# A minibinder for a Rosoideae SKP1-like protein

Target, a SKP1-like protein from Rosoideae: MSKVVRLRSSNNEVFEAAECMITMSKTIRTMINRFQDDQVVIIPLERVDSKTLATVREWCENHVTKSTQKQHQFVEGLDVDVLLHLLNTANYLDMKELGDHMREAIAERAQRKALEEIDPRSFHATVF

Starting binder: MSWEEYLKSMFQKYLDEFIKEEYGDPDGPEDYEKKAKEYIEDFVEIFEEVRRRLRRRRRRRSR

The predicted pose of the binder on its target:
């Protein structure tokens, strides 16, 4: 029988860890292994507040259900400051796929900035 | 502002906020140094990804 795993946020909210988060976070799995004899495990995440954990949970659920369009729309709705915060959270929780996606999303935002400066109309008329 | 400057300013803003906000409470110099290294590595990886994307676009236009 699997353990009951709960996460405690930096603002002391406790909720059940989604299986997808356990699967994707090496930090969470490592902490679970430290409590081999316990049937209930509460993992303190002192650097991640409950809002951020909820955001990570939604990302994980979209990822494991292969809901690519929903995941794209979800990430497109985030401000870049949130993307950077999630990138740092991914490093803290050792979530490779989340980190990879946040790096790609930030790169896409920077690429858009570059392409805005090279308007096709402006490029034809004014660059040369 | 170039995309390089845009990306640099974005990462610098978050680094300044990291120092200011979470983090006038010392986790110790070693933890800060590790976090800063990871952050710089992320910046470099993202910077190179944007360069790759822009090179692919130029190649497509030159055909």
């Amino acid at each position: 029988m699997s353990k009951v795993v709960r996460l405690r946020s930096s603002n002391n909210e406790v909720f059940e860890a989604a299986e997808c988060m356990i699967t994707m976070s090496k930090t969470i799995r490592t902490m679970i292994n430290r409590f081999q004899d316990d049937q209930v495990v509460i993992i303190p995440l002192e650097r991640v507040d409950s809002k951020t954990l909820a955001t990570v949970r939604e990302w994980c659920e979209n990822h494991v259900t292969k809901s690519t369009q929903k995941q794209h729309q979800f990430v497109e709705g985030l401000d870049v400051d949130v993307l950077l915060h999630l990138l740092n959270t991914a490093n803290y929780l050792d979530m490779k796929e989340l980190g990879d996606h946040m790096r790609e999303a930030i790169a896409e935002r920077a690429q858009r900035k570059a392409l805005e400066e090279i308007d096709p109309r402006s490029f034809h008329a004014t660059v040369f | 502002m170039s995309w390089e400057e845009y990306l640099k300013s974005m990462f610098q803003k978050y680094l300044d906020e990291f120092i200011k906000e979470e983090y006038g409470d010392p986790d110790g110099p070693e933890d800060y140094e590790k976090k800063a290294k990871e952050y710089i590595e992320d910046f470099v990886e993202i910077f190179e990804e944007v360069r790759r994307r822009l090179r692919r676009r130029r190649r497509r236009r030159s055909r």

All structures and binding outcomes here are computed predictions, with no experimental measurements behind them.

## The two binder helices

Q: Binder Met10 rests against target Val80, while Arg58 has no steady partner. Does leucine in place of each improve predicted binding?

A: No, predicted binding stays about the same, so the start remains the working design. Leu10 also reaches target Leu84, but binder Tyr14 loses its hydrogen bond to target His85, perhaps offsetting that. Leu58 finds no partner.

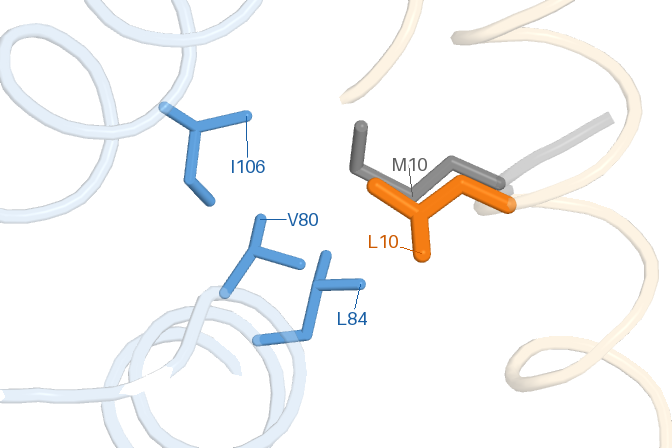
Leucine in place of Met10 near target Val80, Leu84 and Ile106, with the old side chain gray, the new orange and target residues blue. Only one of the repeated predictions is pictured each time, with dashes for its possible hydrogen bonds; some don't hold up in repeat predictions, and the text doesn't count them.

Q: Binder Trp3 and Leu54 both lean on target Ala114. Is valine in place of each predicted to improve, impair or maintain binding?

A: It is predicted to impair binding greatly, and the mutant is dropped. No reliable complex emerges. Either smaller side chain might leave Ala114 poorly covered.

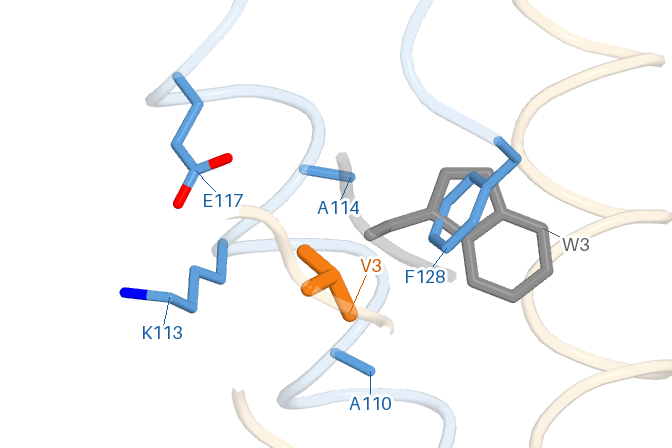
Valine in place of Trp3, near target Lys113, Ala114 and Glu117.

Q: Binder Tyr14 contacts target Leu84 and hydrogen-bonds to His85 and Asn88. Is glutamine in its place, with valine again in place of Trp3, a predicted upgrade?

A: No, a large predicted downgrade, with no dependable placement. Both discarded Val3 mutants cast suspicion on losing the tryptophan, though neither isolates it.

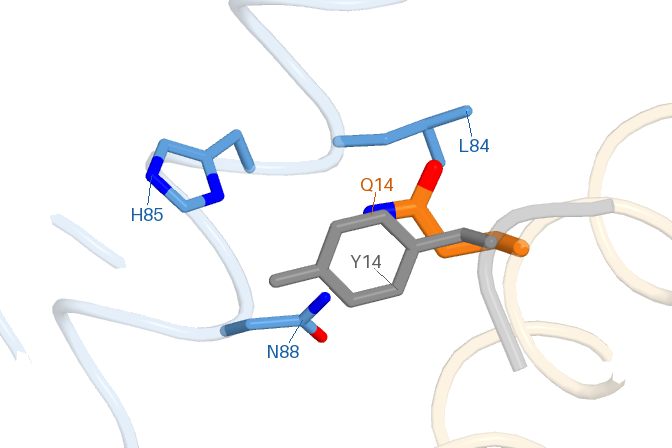
Glutamine in place of Tyr14, near target Leu84, His85 and Asn88.

Q: Binder Glu38 grazes target Asn91, Arg53 forms a salt bridge with Glu104 and touches Gln111, and Leu54 meets Ala114. Do isoleucine, serine and threonine in their respective places raise predicted affinity?

A: No, predicted affinity is poorer, and the working design stays. The binding position is uncertain. Serine cannot keep the salt bridge, which is one possible cause.

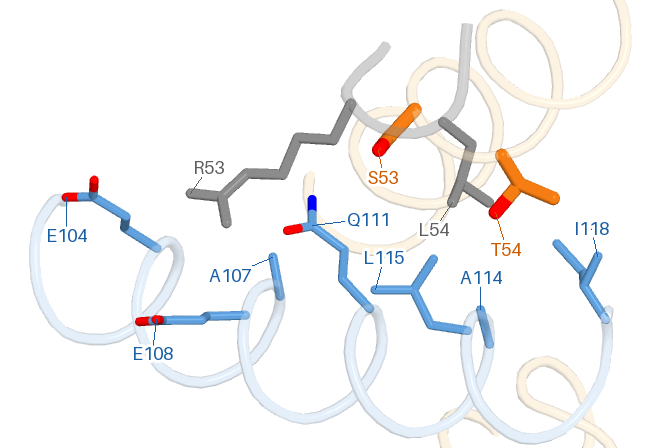
Serine and threonine in place of Arg53 and Leu54, near target Glu104, Gln111 and Ala114.

Q: Binder Arg57 lies against target Leu115. Would a mutant with glutamate in its place, and leucine in place of the unengaged Arg58, be expected to bind better or worse?

A: Neither; predicted binding is about the same, and the mutant is not kept. Glu57 still touches Leu115, suggesting that its carbon chain matters more than its charge. Binder Leu54 gains contact with target Gln111 and Leu115, while Tyr14 loses its His85 hydrogen bond.

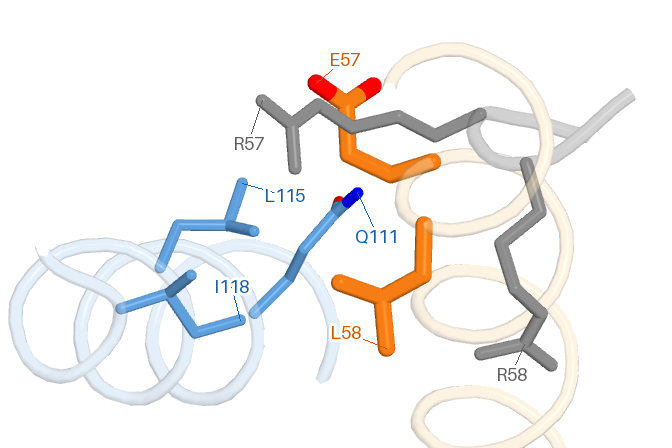
Glutamate and leucine in place of Arg57 and Arg58, near target Gln111, Leu115 and Ile118.

## The first helix and its surroundings

Q: Binder Tyr6 sits against target Ala110 and Lys113, and Lys13 pairs with Asp81. Does arginine in place of Tyr6, with leucine in place of Lys13, leave predicted affinity intact?

A: No, predicted affinity drops sharply, so neither is kept. The complex cannot be modelled reliably. Positive charge beside target Lys113 or the missing salt bridge could be responsible.

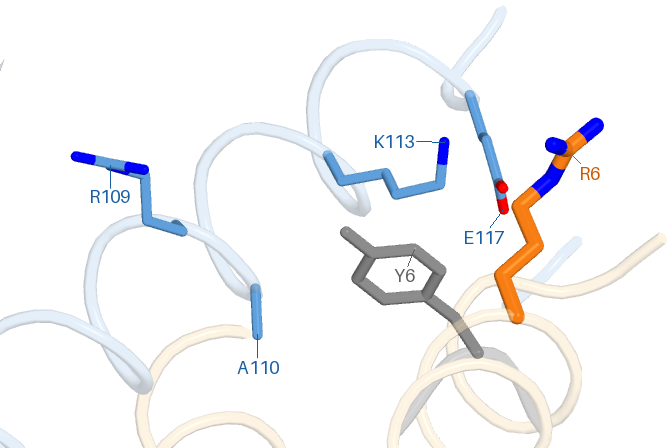
Arginine in place of Tyr6, near target Arg109, Ala110 and Lys113.

Q: Binder Tyr6 meets target Ala110 and Lys113, Met10 meets Val80, and Phe18 has no steady contact. Do phenylalanine, leucine and tryptophan in their respective places improve predicted binding?

A: Yes, predicted binding goes up greatly, and this becomes the working design. Phe6 adds target Val80 and Arg109, Leu10 adds Asp81 and Leu84, and binder Leu7 now reaches target Ala110. Trp18 has no steady partner. Fuller nonpolar packing probably helps, although Leu10 brought no gain in its earlier pairing.

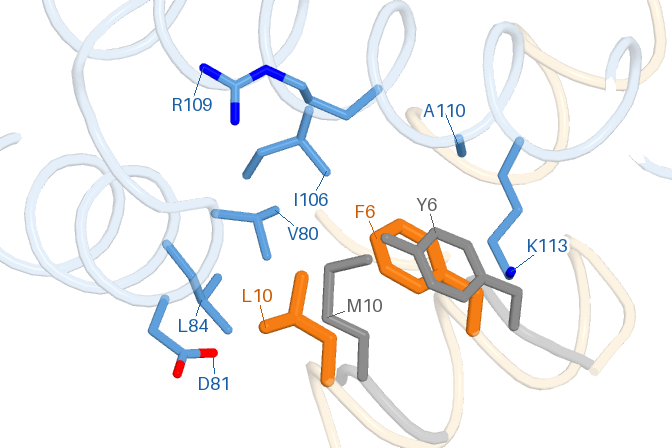
Phenylalanine and leucine in place of Tyr6 and Met10, near target Val80, Leu84, Arg109 and Ala110.

Q: Binder Tyr14 now touches target Leu84 and Asn88 and hydrogen-bonds to His85, while Leu54 meets Ala114. Is glutamine in place of Tyr14, with valine in place of Leu54, predicted to improve, impair or maintain binding?

A: It is predicted to improve binding, and both are carried forward. Gln14 keeps Leu84 and hydrogen-bonds to Asn88, plausibly a good pairing of amides. Val54 only brushes Ala114. Each replacement fared badly alongside Val3, which further implicates position 3, though the background has changed.

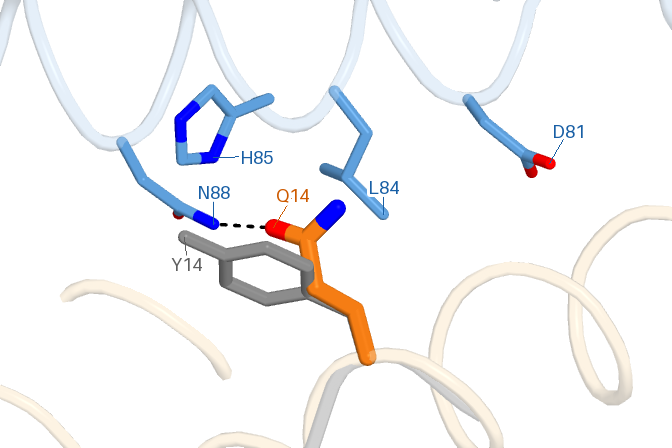
Glutamine in place of Tyr14, near target Asp81, Leu84, His85 and Asn88.

Q: Binder Trp3 covers target Lys113 and Ala114, and Glu22 pairs with Arg47. Is tyrosine in place of Trp3, with glutamine in place of Glu22, a predicted upgrade?

A: No, a steep predicted downgrade, and it is discarded. Its placement is unresolved. The smaller ring, the neutralized charge or both may be at fault.

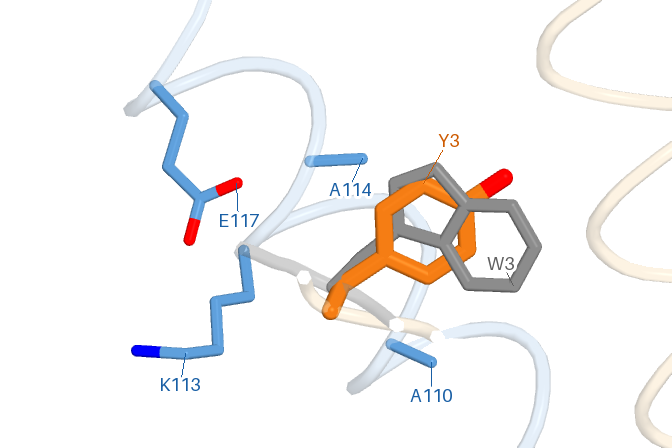
Tyrosine in place of Trp3, near target Lys113, Ala114 and Glu117.

Q: Binder Trp3 covers target Lys113 and Ala114, Glu38 skims Asn91, and Arg53 bonds with Glu104 and Gln111. Do lysine, threonine and histidine in their respective places give better predicted affinity?

A: No, far poorer predicted affinity, so the working design stands. No trustworthy complex forms. Lys3 might repel target Lys113, and the shorter, mostly neutral histidine probably cannot sustain the salt bridge.

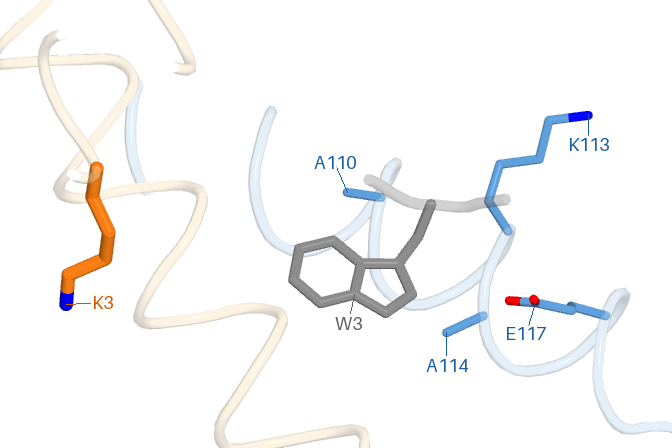
Lysine in place of Trp3, laid onto the earlier design's pose, near target Lys113, Ala114 and Glu117.

## The helix faces and connecting loop

Q: Binder Phe6 nestles among target Val80, Arg109, Ala110 and Lys113, Tyr39 touches Asn88, and Val50 meets Ala107 and Ala110. Would tyrosine, isoleucine and alanine in their respective places be expected to bind better or worse?

A: Worse; predicted binding plunges, and none is kept. With no reliable structure, the cause is open. Tyr6 restores a polar hydroxyl near Val80, and Ala50 may leave a gap.

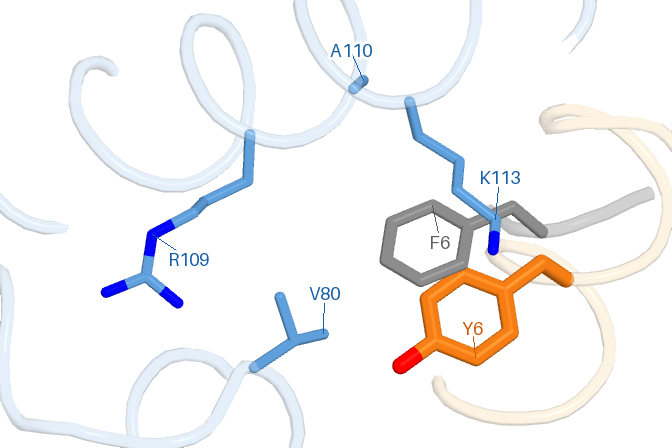
Tyrosine in place of Phe6, near target Val80, Arg109, Ala110 and Lys113.

Q: Asp25, in the binder's loop, pairs with target Arg47, and Tyr39 touches Asn88. Does glycine in place of Asp25, with leucine in place of Tyr39, leave predicted affinity intact?

A: No, predicted affinity actually increases, giving a new working design. Gly25 gives up the salt bridge, and Leu39 only grazes target Leu84 and Asn88. Binder Trp18 now settles against Asn88, and Lys35 against target Arg47. The smaller leucine may make room for Trp18, or glycine may ease the turn.

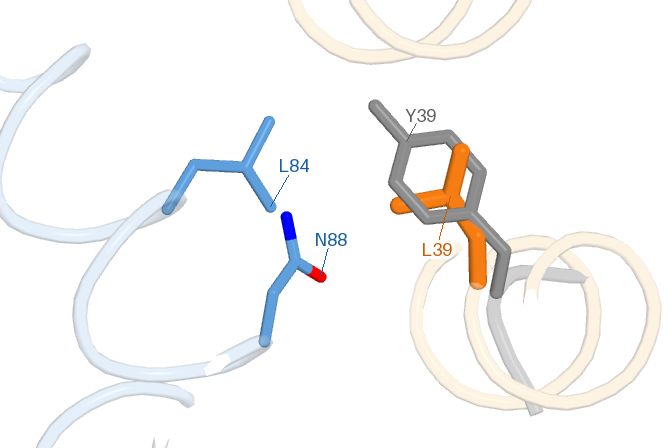
Leucine in place of Tyr39, near target Leu84 and Asn88.

Q: Binder Trp3 covers target Lys113 and Ala114, with a backbone hydrogen bond to Glu117; Trp18 touches Asn88; and Asp31 pairs with Arg47. Do valine, phenylalanine and glutamate in their respective places improve predicted binding?

A: No, predicted binding is much worse, and the mutant is dropped. Val3 retains only Ala114 and Phe18 loses Asn88, while Glu31 keeps the salt bridge. The binder shifts, pulling Phe6 off target Arg109 and Phe11 off Leu84, perhaps because the tryptophans were steadying it.

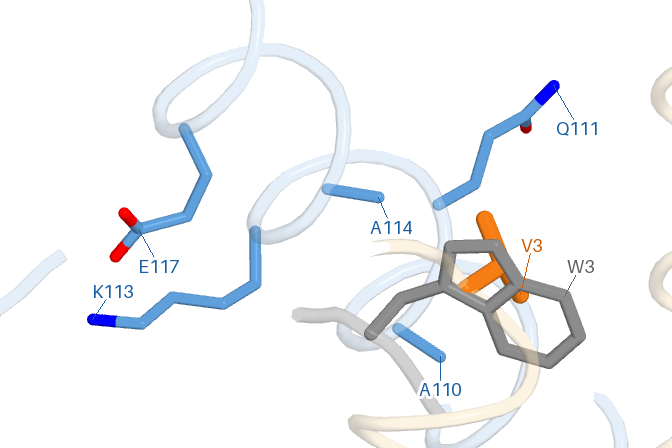
Valine in place of Trp3, near target Ala110, Lys113, Ala114 and Glu117.

Q: Binder Ser2 skims target Glu117, Gln14 touches Leu84 and hydrogen-bonds to Asn88, and Asp31 pairs with Arg47. Are glutamine, methionine and glutamate in their respective places predicted to improve, impair or maintain binding?

A: They are predicted to impair it severely and are not kept. Gln2 gains a backbone hydrogen bond to Glu117. Met14 touches target Leu84 and His85 but loses the Asn88 bond, and Glu31 lets go of Arg47. These polar losses may outweigh the gain.

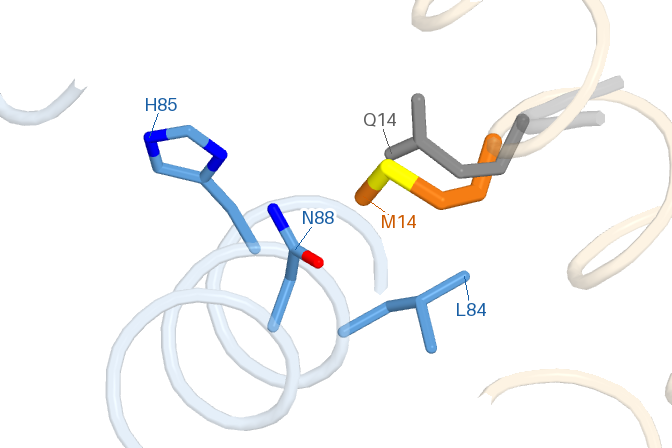
Methionine in place of Gln14, near target Leu84, His85 and Asn88.

Q: Binder Met1 brushes target Glu117, Trp18 touches Asn88, and Arg53 bonds with Glu104 and Gln111. Are tyrosine, aspartate and glutamine in their respective places a predicted upgrade?

A: No, a major predicted downgrade, so the working design holds. Tyr1 engages target Lys113, but Asp18 scarcely reaches Asn88, and binder Gln14 loses its hydrogen bond there. Gln53 touches Gln111 yet makes neither of arginine's bonds. Two weakened sites probably explain the drop.

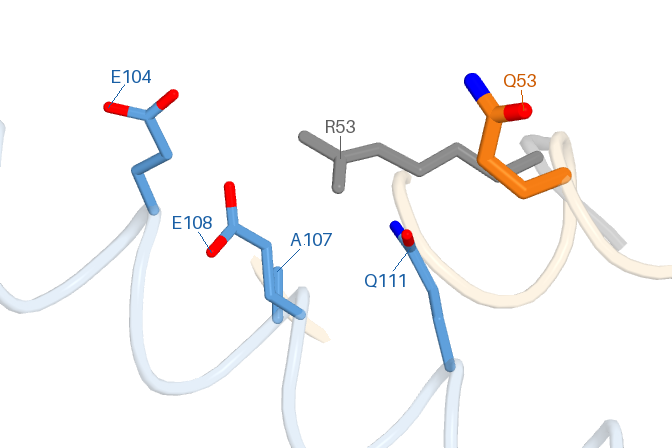
Glutamine in place of Arg53, near target Glu104, Ala107 and Gln111.

Q: Binder Trp18 touches target Asn88, Val50 meets Ala107 and Ala110, and Arg57 meets Leu115. Do serine, tryptophan and valine in their respective places give better predicted affinity?

A: No, much poorer predicted affinity, and the mutant is discarded. Its position cannot be established. Trp50 may crowd the target helix, while Ser18 and Val57 may fall short of their partners.

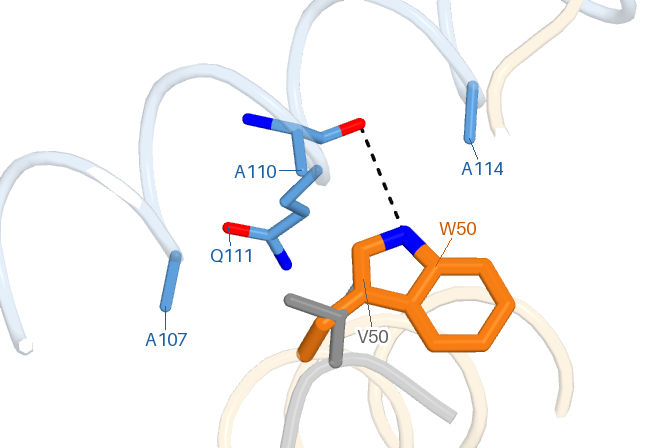
Tryptophan in place of Val50, near target Ala107, Ala110, Gln111 and Ala114.

## What the target wants

The best design carries Phe6, Leu10, Gln14, Trp18, Gly25, Leu39 and Val54. It has a confidently modelled interface and is predicted to bind far better than the start.

Final binder: MSWEEFLKSLFQKQLDEWIKEEYGGPDGPEDYEKKAKELIEDFVEIFEEVRRRVRRRRRRRSR

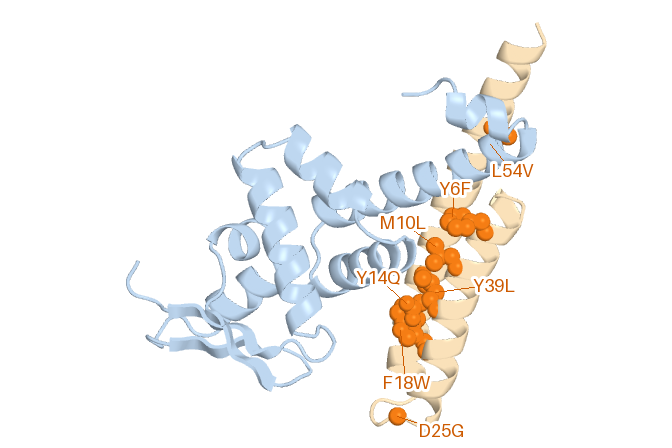
The final complex, with the target pale blue, the binder pale orange and side chains that differ from the start as orange spheres.

The predictions favor a nonpolar core. Binder Trp3 covers target Lys113 and Ala114, while Phe6, Leu7, Leu10 and Phe11 span target Val80, Leu84 and Ala110. On the second helix, the branched Ile46 and Val50 sit against target Ala107 and its neighbors.

Around that core, they favor matched partners: binder Gln14 and Trp18 at target Asn88, Asp31 at Arg47, Asp42 at Asn91 and Arg103, and Arg53 at Glu104 and Gln111. Binder positions 57 and 58 appear more tolerant.

Every replacement came with others, so individual effects remain inferred. Still, the predictions argue against replacing binder Trp3, Trp18 or Arg53, lengthening Asp31, greatly resizing Val50, or placing positive charge beside target Lys113.